# Designing a minibinder against a Uma2 family endonuclease

The starting design is an 87-residue minibinder that lays its first helix and a glycine-rich loop against a Uma2 family endonuclease from Catalimonadaceae.

Target: MMEADVAKRLFTIQEYHRMAEAGILHEDDRIELIHGEIIKMRRRAAPPTGNYHAAIVRRVSTLLIPQLAPEYLVDVQNPVRIGEHSEPEPDISILPFREDYYASTGVTSADVLLLIEVSDSTLHYERDKKLPLYATAQIPEVWIIDVNKKRLYAYRQPVDGEYQEKKTISNKREISATQLSLTVKLNDMLV

Starting design: NYEEILVLAAELLLNEVSKDPELYKDLIKVAKMVEKGADKKEIDKALEKVYKKMKKKGFDGFGFGDDFDKDKYEKIFKEVVQILLSR

Computed backbone of the complex, before any changes:
């Protein structure tokens, strides 16, 4: 197979950070490290579509913060360290409150109680690449908000790199988080 | 420090270029020119053609942005060629 002859160089988190510090990684693009591969995420270019993603992220964080503060932090588009070779950048991570706001350690998968991805044209990437990574990392619950179909997919009970429970919620239904006193309507998170 | 960063940048560039068979073939061709002892001016000209093709294809997002020195791009390409010759 032709692609079997082109071996990819996989990077560690330390190498990834060194490249970022040296200005090698383009900060205008959303980037993340997944199984040693640096992934440059570009939202669908058309401004109205890209504006929808950002608007949903803002609505979700605005909705969740008053329900979760001060016991929990709503972390928006910041990295989560997973092992030695992955550092995804989820749209939203819900963390226990810490006085230092994670300045001393950064955020690891062990800190994440709920992870939310807002997906427009990237659903295959979220489901095929990131979801198994989150399951292997034992992140207890992941929500993927499908902007185009106006649905929420909730994934729970990670076992051996797979979530054993999946729920699909339509826009008039509620969903409750398993690790948090949090219940929301999908329609309140959509634009 | 800088030399290690250059190698990382070259490895990242090679990963991205390997996704484009045409660009990859062009870099392999330059590597073969180096292996056969082509003079420096011929190699530099060939690398400049690869660089221009990458820019036309919109292949400019490996991290250095508008602030990146053209001399650094040439050093990165030469390091990519050395990696290819070592394979």
């Amino acid at each position: 197979m032709m692609e079997a002859d082109v071996a990819k160089r996989l990077f560690t988190i330390q190498e990834y950070h060194r490249m970022a510090e040296a200005g090698i990684l383009h900060e205008d693009d959303r980037i993340e490290l997944i199984h040693g591969e640096i992934i440059k995420m570009r939202r669908r270019a058309a401004p109205p579509t890209g504006n929808y993603h950002a608007a949903i992220v803002r609505r979700v964080s605005t909705l969740l913060i008053p329900q979760l503060a001060p016991e929990y932090l709503v972390d928006v588009q910041n990295p989560v360290r997973i092992g030695e070779h992955s550092e995804p950048e989820p749209d939203i991570s819900i963390l226990p409150f810490r006085e230092d706001y994670y300045a001393s350690t950064g955020v690891t998968s062990a800190d994440v109680l709920l992870l939310i991805e807002v997906s427009d044209s990237t659903l295959h990437y979220e489901r095929d690449k990131k979801l198994p990574l989150y399951a292997t990392a034992q992140i207890p619950e992941v929500w993927i908000i499908d902007v185009n179909k106006k649905r929420l997919y909730a994934y729970r009970q990670p076992v051996d790199g797979e979530y054993q429970e999946k729920k699909t919620i339509s826009n008039k239904r509620e969903i409750s988080a398993t690790q948090l006193s949090l219940t929301v309507k999908l329609n309140d998170m959509l634009v | 420090n800088y030399e290690e960063i250059l190698v990382l940048a070259a490895e990242l560039l090679l990963n991205e270029v390997s996704k484009d068979p045409e660009l990859y073939k062009d870099l392999i061709k330059v590597a073969k020119m180096v292996e056969k002892g082509a003079d420096k001016k011929e190699i530099d000209k060939a690398l400049e053609k690869v660089y221009k093709k990458m820019k036309k294809k919109g292949f400019d997002g490996f991290g250095f942005g508008d602030d990146f020195d053209k001399d650094k791009y040439e050093k990165i390409f030469k390091e990519v060629v050395q990696i290819l010759l070592s394979r």

Along that helix, Ile5, Leu8, Ala9 and Leu12 cover a largely nonpolar target patch made of Phe11, Met19, Ala22, Ile24 and Ile38. The binder's Glu4 and Glu11 pair with the target's Arg18 and Arg9, respectively, and its Asn15 hydrogen-bonds to the Arg9 backbone. The binder's loop uses its own backbone to bond with the target's Ile24 and Lys40.

All structures and binding effects here are model predictions, and experiments might show otherwise. Each design mutates the working design, the best so far, and is compared with it.

## The first helix and the glycine-rich loop

L8E+N15H+E16D+F62H is predicted to diminish binding sharply. No reliable pose emerges, so there are no new contacts to read. The binder's Leu8 had nestled against the target's Phe11, Glu15 and Met19, and a glutamate there would plausibly be partly buried beside a like charge, though any of the four mutations could contribute.

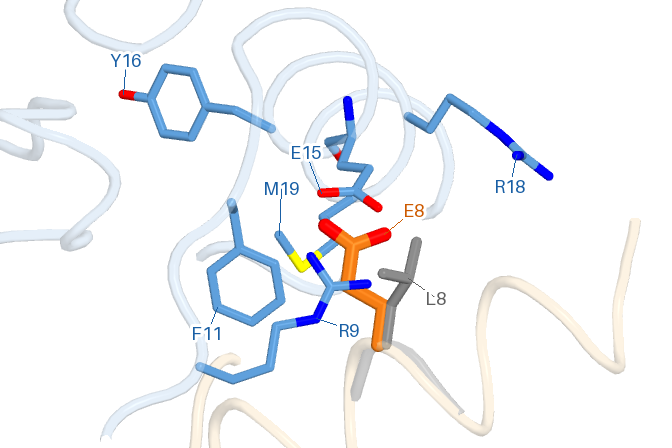
L8E laid onto the earlier pose near the target's Phe11, Glu15 and Met19, with the old side chain gray, the new one orange and target residues blue. The close-ups each come from a single predicted structure, whose polar contacts are dashed; some don't hold up in repeat predictions, and the text doesn't count them.

E11H+F62L+G63I+G65N is expected to enhance affinity and becomes the working design. In the binder's loop, Leu62 rests against the target's Lys40, which phenylalanine only grazed, and Ile63 trades a backbone hydrogen bond with the target's Ile24 for side-chain packing. The binder's His11 stays against Arg9 and Phe11 without the salt bridge, while its Asn65 only brushes His26. Better nonpolar packing may explain the gain, but the credit is shared.

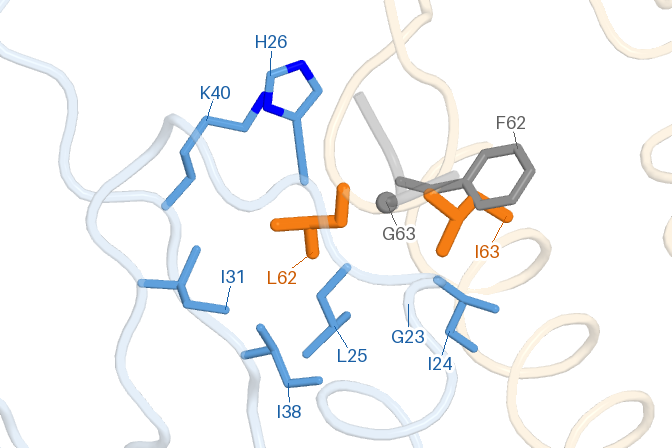
F62L and G63I with the target's Ile24, His26, Ile38 and Lys40.

N15Q comes out behind in the prediction. The binder's Asn15 lay against the target's Lys8 and bonded to the Arg9 backbone, whereas glutamine only skims Ala7 and Arg9. One extra methylene probably carries the amide past its partner.

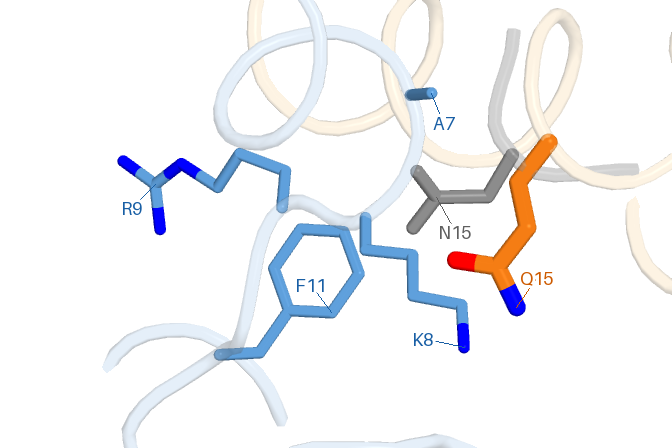
N15Q beside the target's Ala7, Lys8 and Arg9.

With I5Y+G61S+I63T+N65T, predicted affinity falls steeply. The binder's Tyr5 keeps the target's Ala22 and Ile24 but loses Arg18. In the loop, Thr63 still meets Ile24 with less nonpolar surface to offer, Ser61 drops a faint contact with Lys40, and Thr65 leaves His26. No single mutation can be blamed.

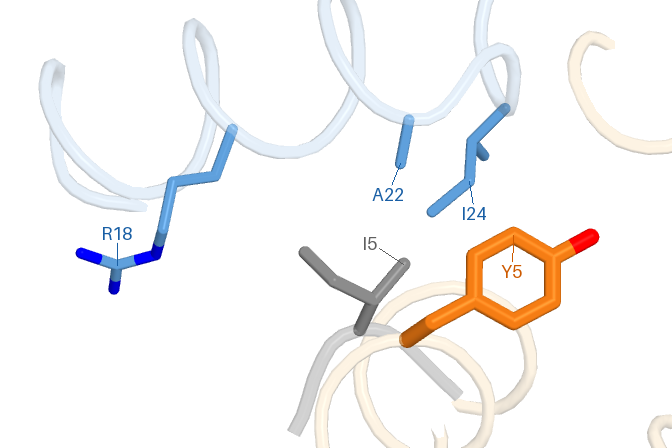
I5Y with the target's Arg18, Ala22 and Ile24.

N1S+L62F+D69S+R87Q leaves predicted binding about the same, and the working design stays. The binder's Phe62 meets the target's Lys40 as leucine did, Ser1 remains barely in reach of Arg18, and positions 69 and 87 have no lasting target contact.

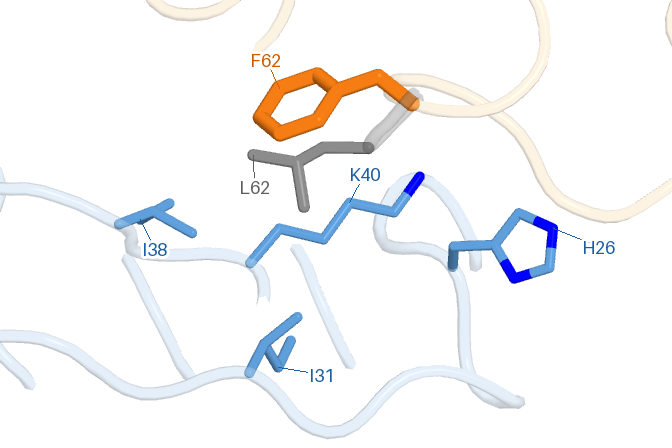
L62F near the target's His26, Ile38 and Lys40.

G61S alone is predicted to boost binding and is carried forward. Like glycine, the binder's Ser61 only brushes the target's His26 and Lys40, but neighboring Asp60 now forms salt bridges with Lys40 and Arg42. Serine has less backbone freedom than glycine, so it may steady the loop in a useful shape.

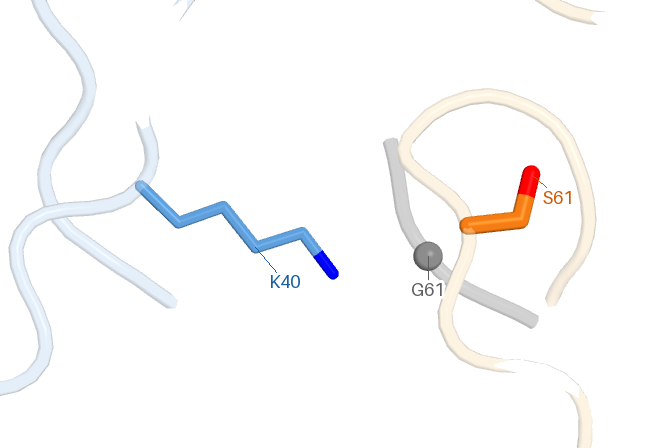
G61S beside the target's Lys40.

## The periphery and the loop's flanks

L84Y is expected to reduce affinity greatly. Leu84, in the binder's fourth helix, had no stable target contact, while tyrosine reaches the target's Val6 and Ala7. Meanwhile the binder's Asn15 loses its packing against Arg9, and its Asp60 parts from Arg42. The larger ring may gain its contacts by unsettling the wider fit.

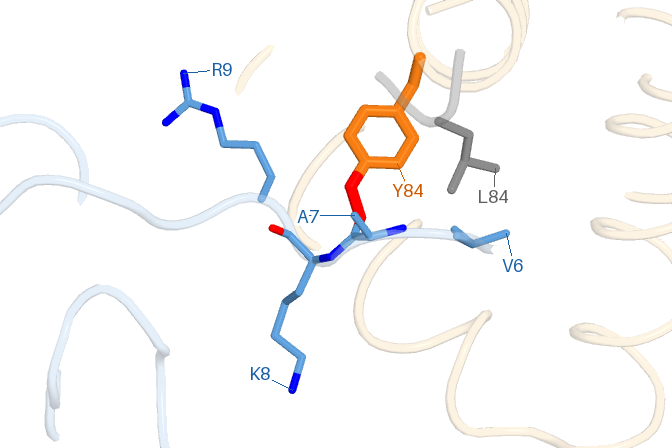
L84Y with the target's Val6 and Ala7, the old binder laid onto the new pose.

For D67K, the prediction is essentially unchanged, and the mutation is not kept. Neither side chain at this binder loop position engages the target. The bridge from the binder's Asp60 to the target's Arg42 disappears, suggesting that this pairing is dispensable.

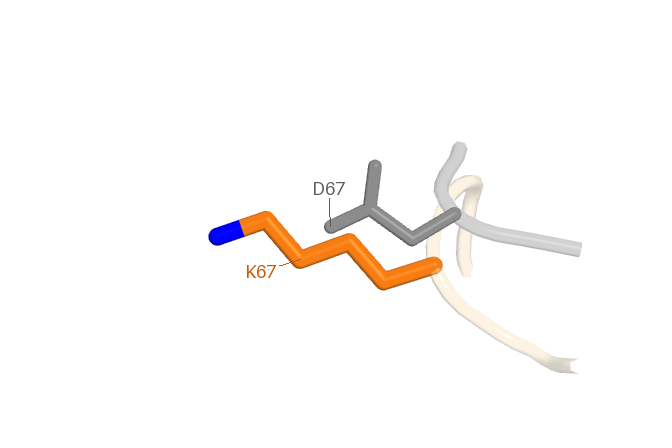
D67K, with no target residue close enough to draw.

L14Y+D60Y+N65S+L85E comes out far behind in the prediction. The binder's Tyr60 cannot replace aspartate's salt bridges to the target's Lys40 and Arg42, and Ser65 barely reaches His26, which asparagine had come to rest against. New contacts from the binder's Tyr14 to Val6 and Ser61 to Lys40 do not compensate. Glu85 stays off the target, though its charge might disturb the binder's own packing.

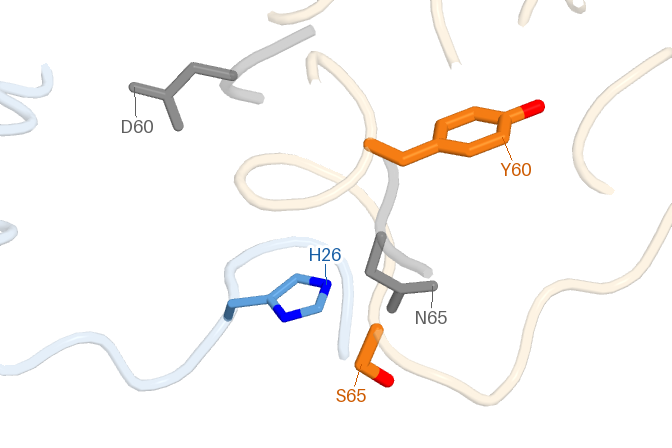
D60Y and N65S near the target's His26, the old binder laid onto the new pose.

L62F, this time alone, is predicted to diminish binding. In the working design, the binder's Leu62 touches the target's Ile38 and Lys40 and shares a backbone hydrogen bond with His26. Phenylalanine keeps only Lys40, and the binder's Asp60 bridges and Asn65 packing also go. The same swap appeared in a neutral combination before G61S, so leucine's advantage may depend on the surrounding loop.

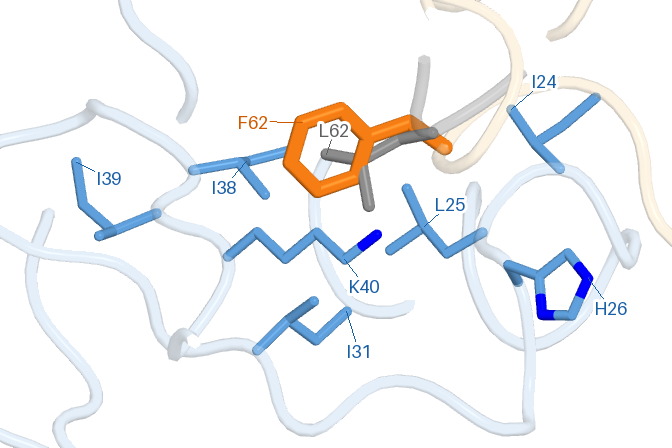
L62F among the target's His26, Ile38 and Lys40.

F64Y makes no appreciable difference to predicted affinity and is set aside. Either ring on the binder only grazes the target's His26, and the added hydroxyl finds no target partner.

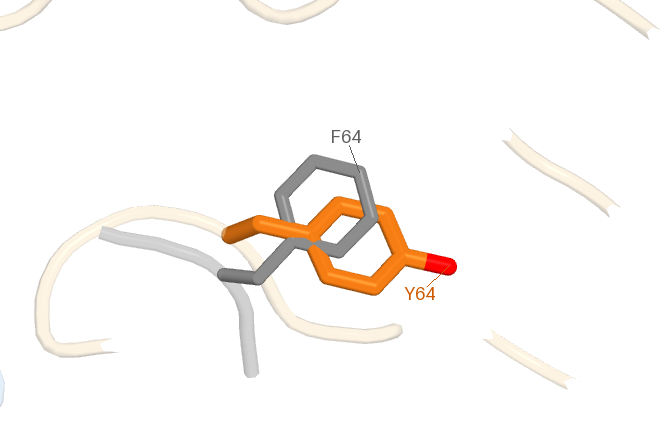
F64Y, with no target residue near enough to show.

## The nonpolar patch and the loop beside it

A9I+Y24L+E35R+L62F is expected to reduce affinity substantially. The binder's Ile9 presses on the target's Ile24, but its Ile5 loses both Ile24 and Arg18. The binder's Phe62 gives up Ile38 while keeping the His26 backbone bond. In the binder's second helix, Leu24 adds the target's Ala4 to an existing Val6 contact, and Arg35 stays clear of the interface.

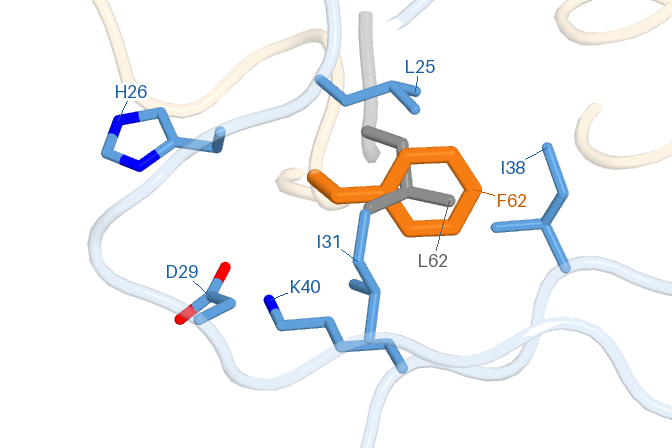
L62F with the target's His26, Ile31, Ile38 and Lys40.

A9L by itself falls behind in the prediction. Leucine leans on the target's Met19 and Ile24, which alanine only skimmed, yet the binder's Ile5 again loses Arg18 and Ile24, and its Tyr24 leaves Val6. Extra bulk here seems to displace other contacts.

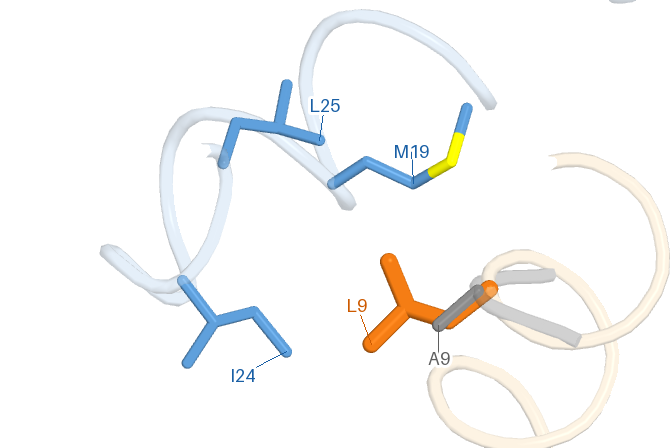
A9L against the target's Met19, Ile24 and Leu25.

Predicted binding weakens with I28V+S61L+L62I+K72F. The binder's Ile62 loses the backbone bond to the target's His26 and the packing against Ile38 and Lys40, perhaps because branching close to the backbone suits this loop poorly. Its Leu61 remains marginal, while Val28 and Phe72 pick up the target's Met2 and Ile24, respectively, without rescuing the design.

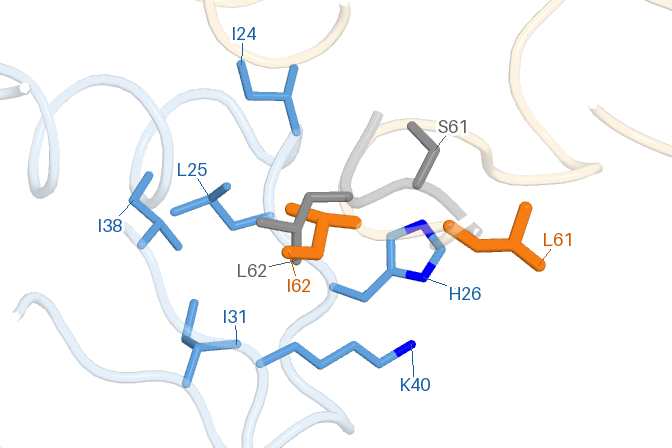
L62I and S61L near the target's Ile24, His26, Ile38 and Lys40.

I5L is expected to reduce affinity. Leucine meets the same target residues, Arg18, Ala22 and Ile24, so its direct contacts do not explain the drop. Elsewhere the binder's Leu12 loses Ile38 and its Asp60 loses Arg42, hinting at a small shift in seating.

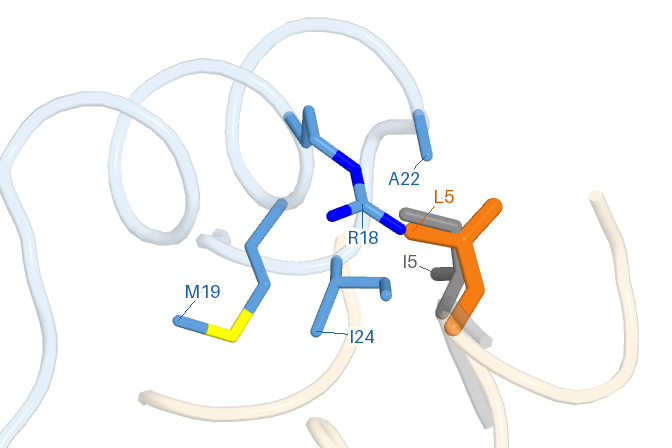
I5L beside the target's Arg18, Ala22 and Ile24.

A9V+S61R+L62E+L85I is predicted to diminish binding severely. The binder's Val9 touches the target's Ile24 and its Ile85 stays out of contact, but the loop rearranges. Glu62 loses leucine's packing and backbone bond, Arg61 only grazes His26, and the Asp60 bridges vanish. New backbone bonds from the binder's Ile63 and Asn65 to the target's Gly23, Ile24 and His26 do not make up the difference.

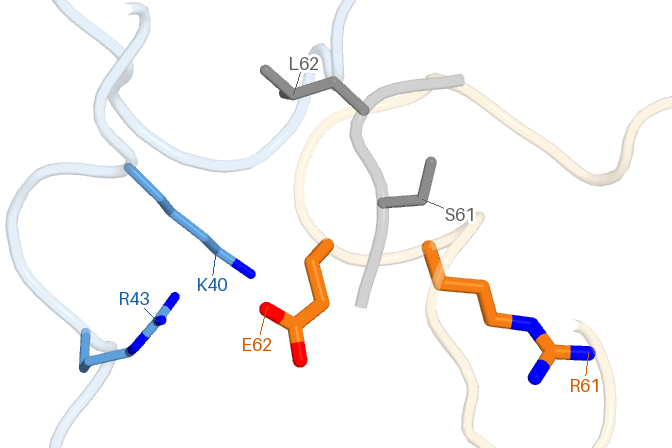
L62E and S61R near the target's Lys40 and Arg43, the old binder laid onto the new pose.

L8H comes out far behind in the prediction. Histidine retains the target's Glu15 and Met19 but loses Phe11, even as the binder's Ile5 gains Met19. A flat, polar ring is probably a poor substitute for leucine against this nonpolar surface.

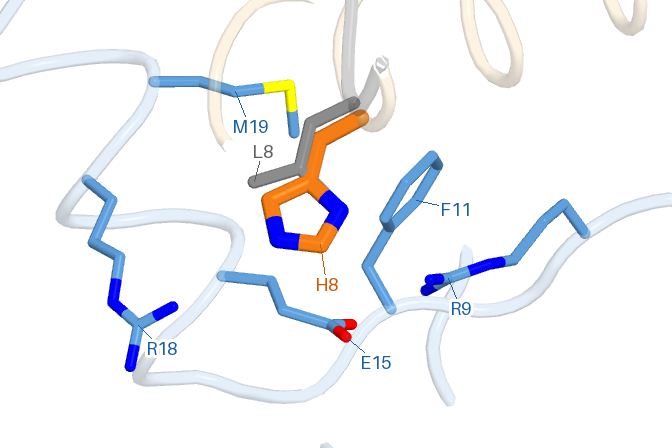
L8H among the target's Phe11, Glu15 and Met19.

## What this target wants

The best design overall carries E11H+G61S+F62L+G63I+G65N. It comes out far ahead of the start in the prediction, with a confidently modelled interface.

Final design: NYEEILVLAAHLLLNEVSKDPELYKDLIKVAKMVEKGADKKEIDKALEKVYKKMKKKGFDSLIFNDDFDKDKYEKIFKEVVQILLSR

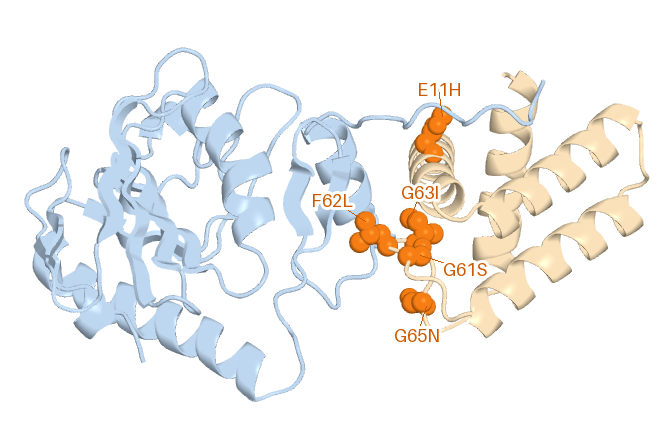
The final complex, with the target pale blue, the binder pale orange and side chains that differ from the start as orange spheres.

On the binder's first helix, the predictions favor closely fitted aliphatic side chains: Ile5 against the target's Ala22 and Ile24, Leu8 against Phe11 and Met19, and a small Ala9 beside them. The binder's Asn15 appears to have the length needed to bond with the Arg9 backbone. Its Leu12 packing and the Glu4–Arg18 and Lys19–Glu37 salt bridges also feature in the final interface, though mutation never probes them.

In the binder's loop, the predictions favor Ser61 and a Leu62 that covers the target's Ile38 and Lys40 while bonding to the His26 backbone. An acidic Asp60 complements the target's Lys40 and Arg42, and Asn65 rests against His26, although neither is tested alone.

The predictions argue against polar side chains at binder position 8, a longer amide at 15, and extra bulk at 9 or 84. Added contacts repeatedly fail to help when established ones are lost in exchange.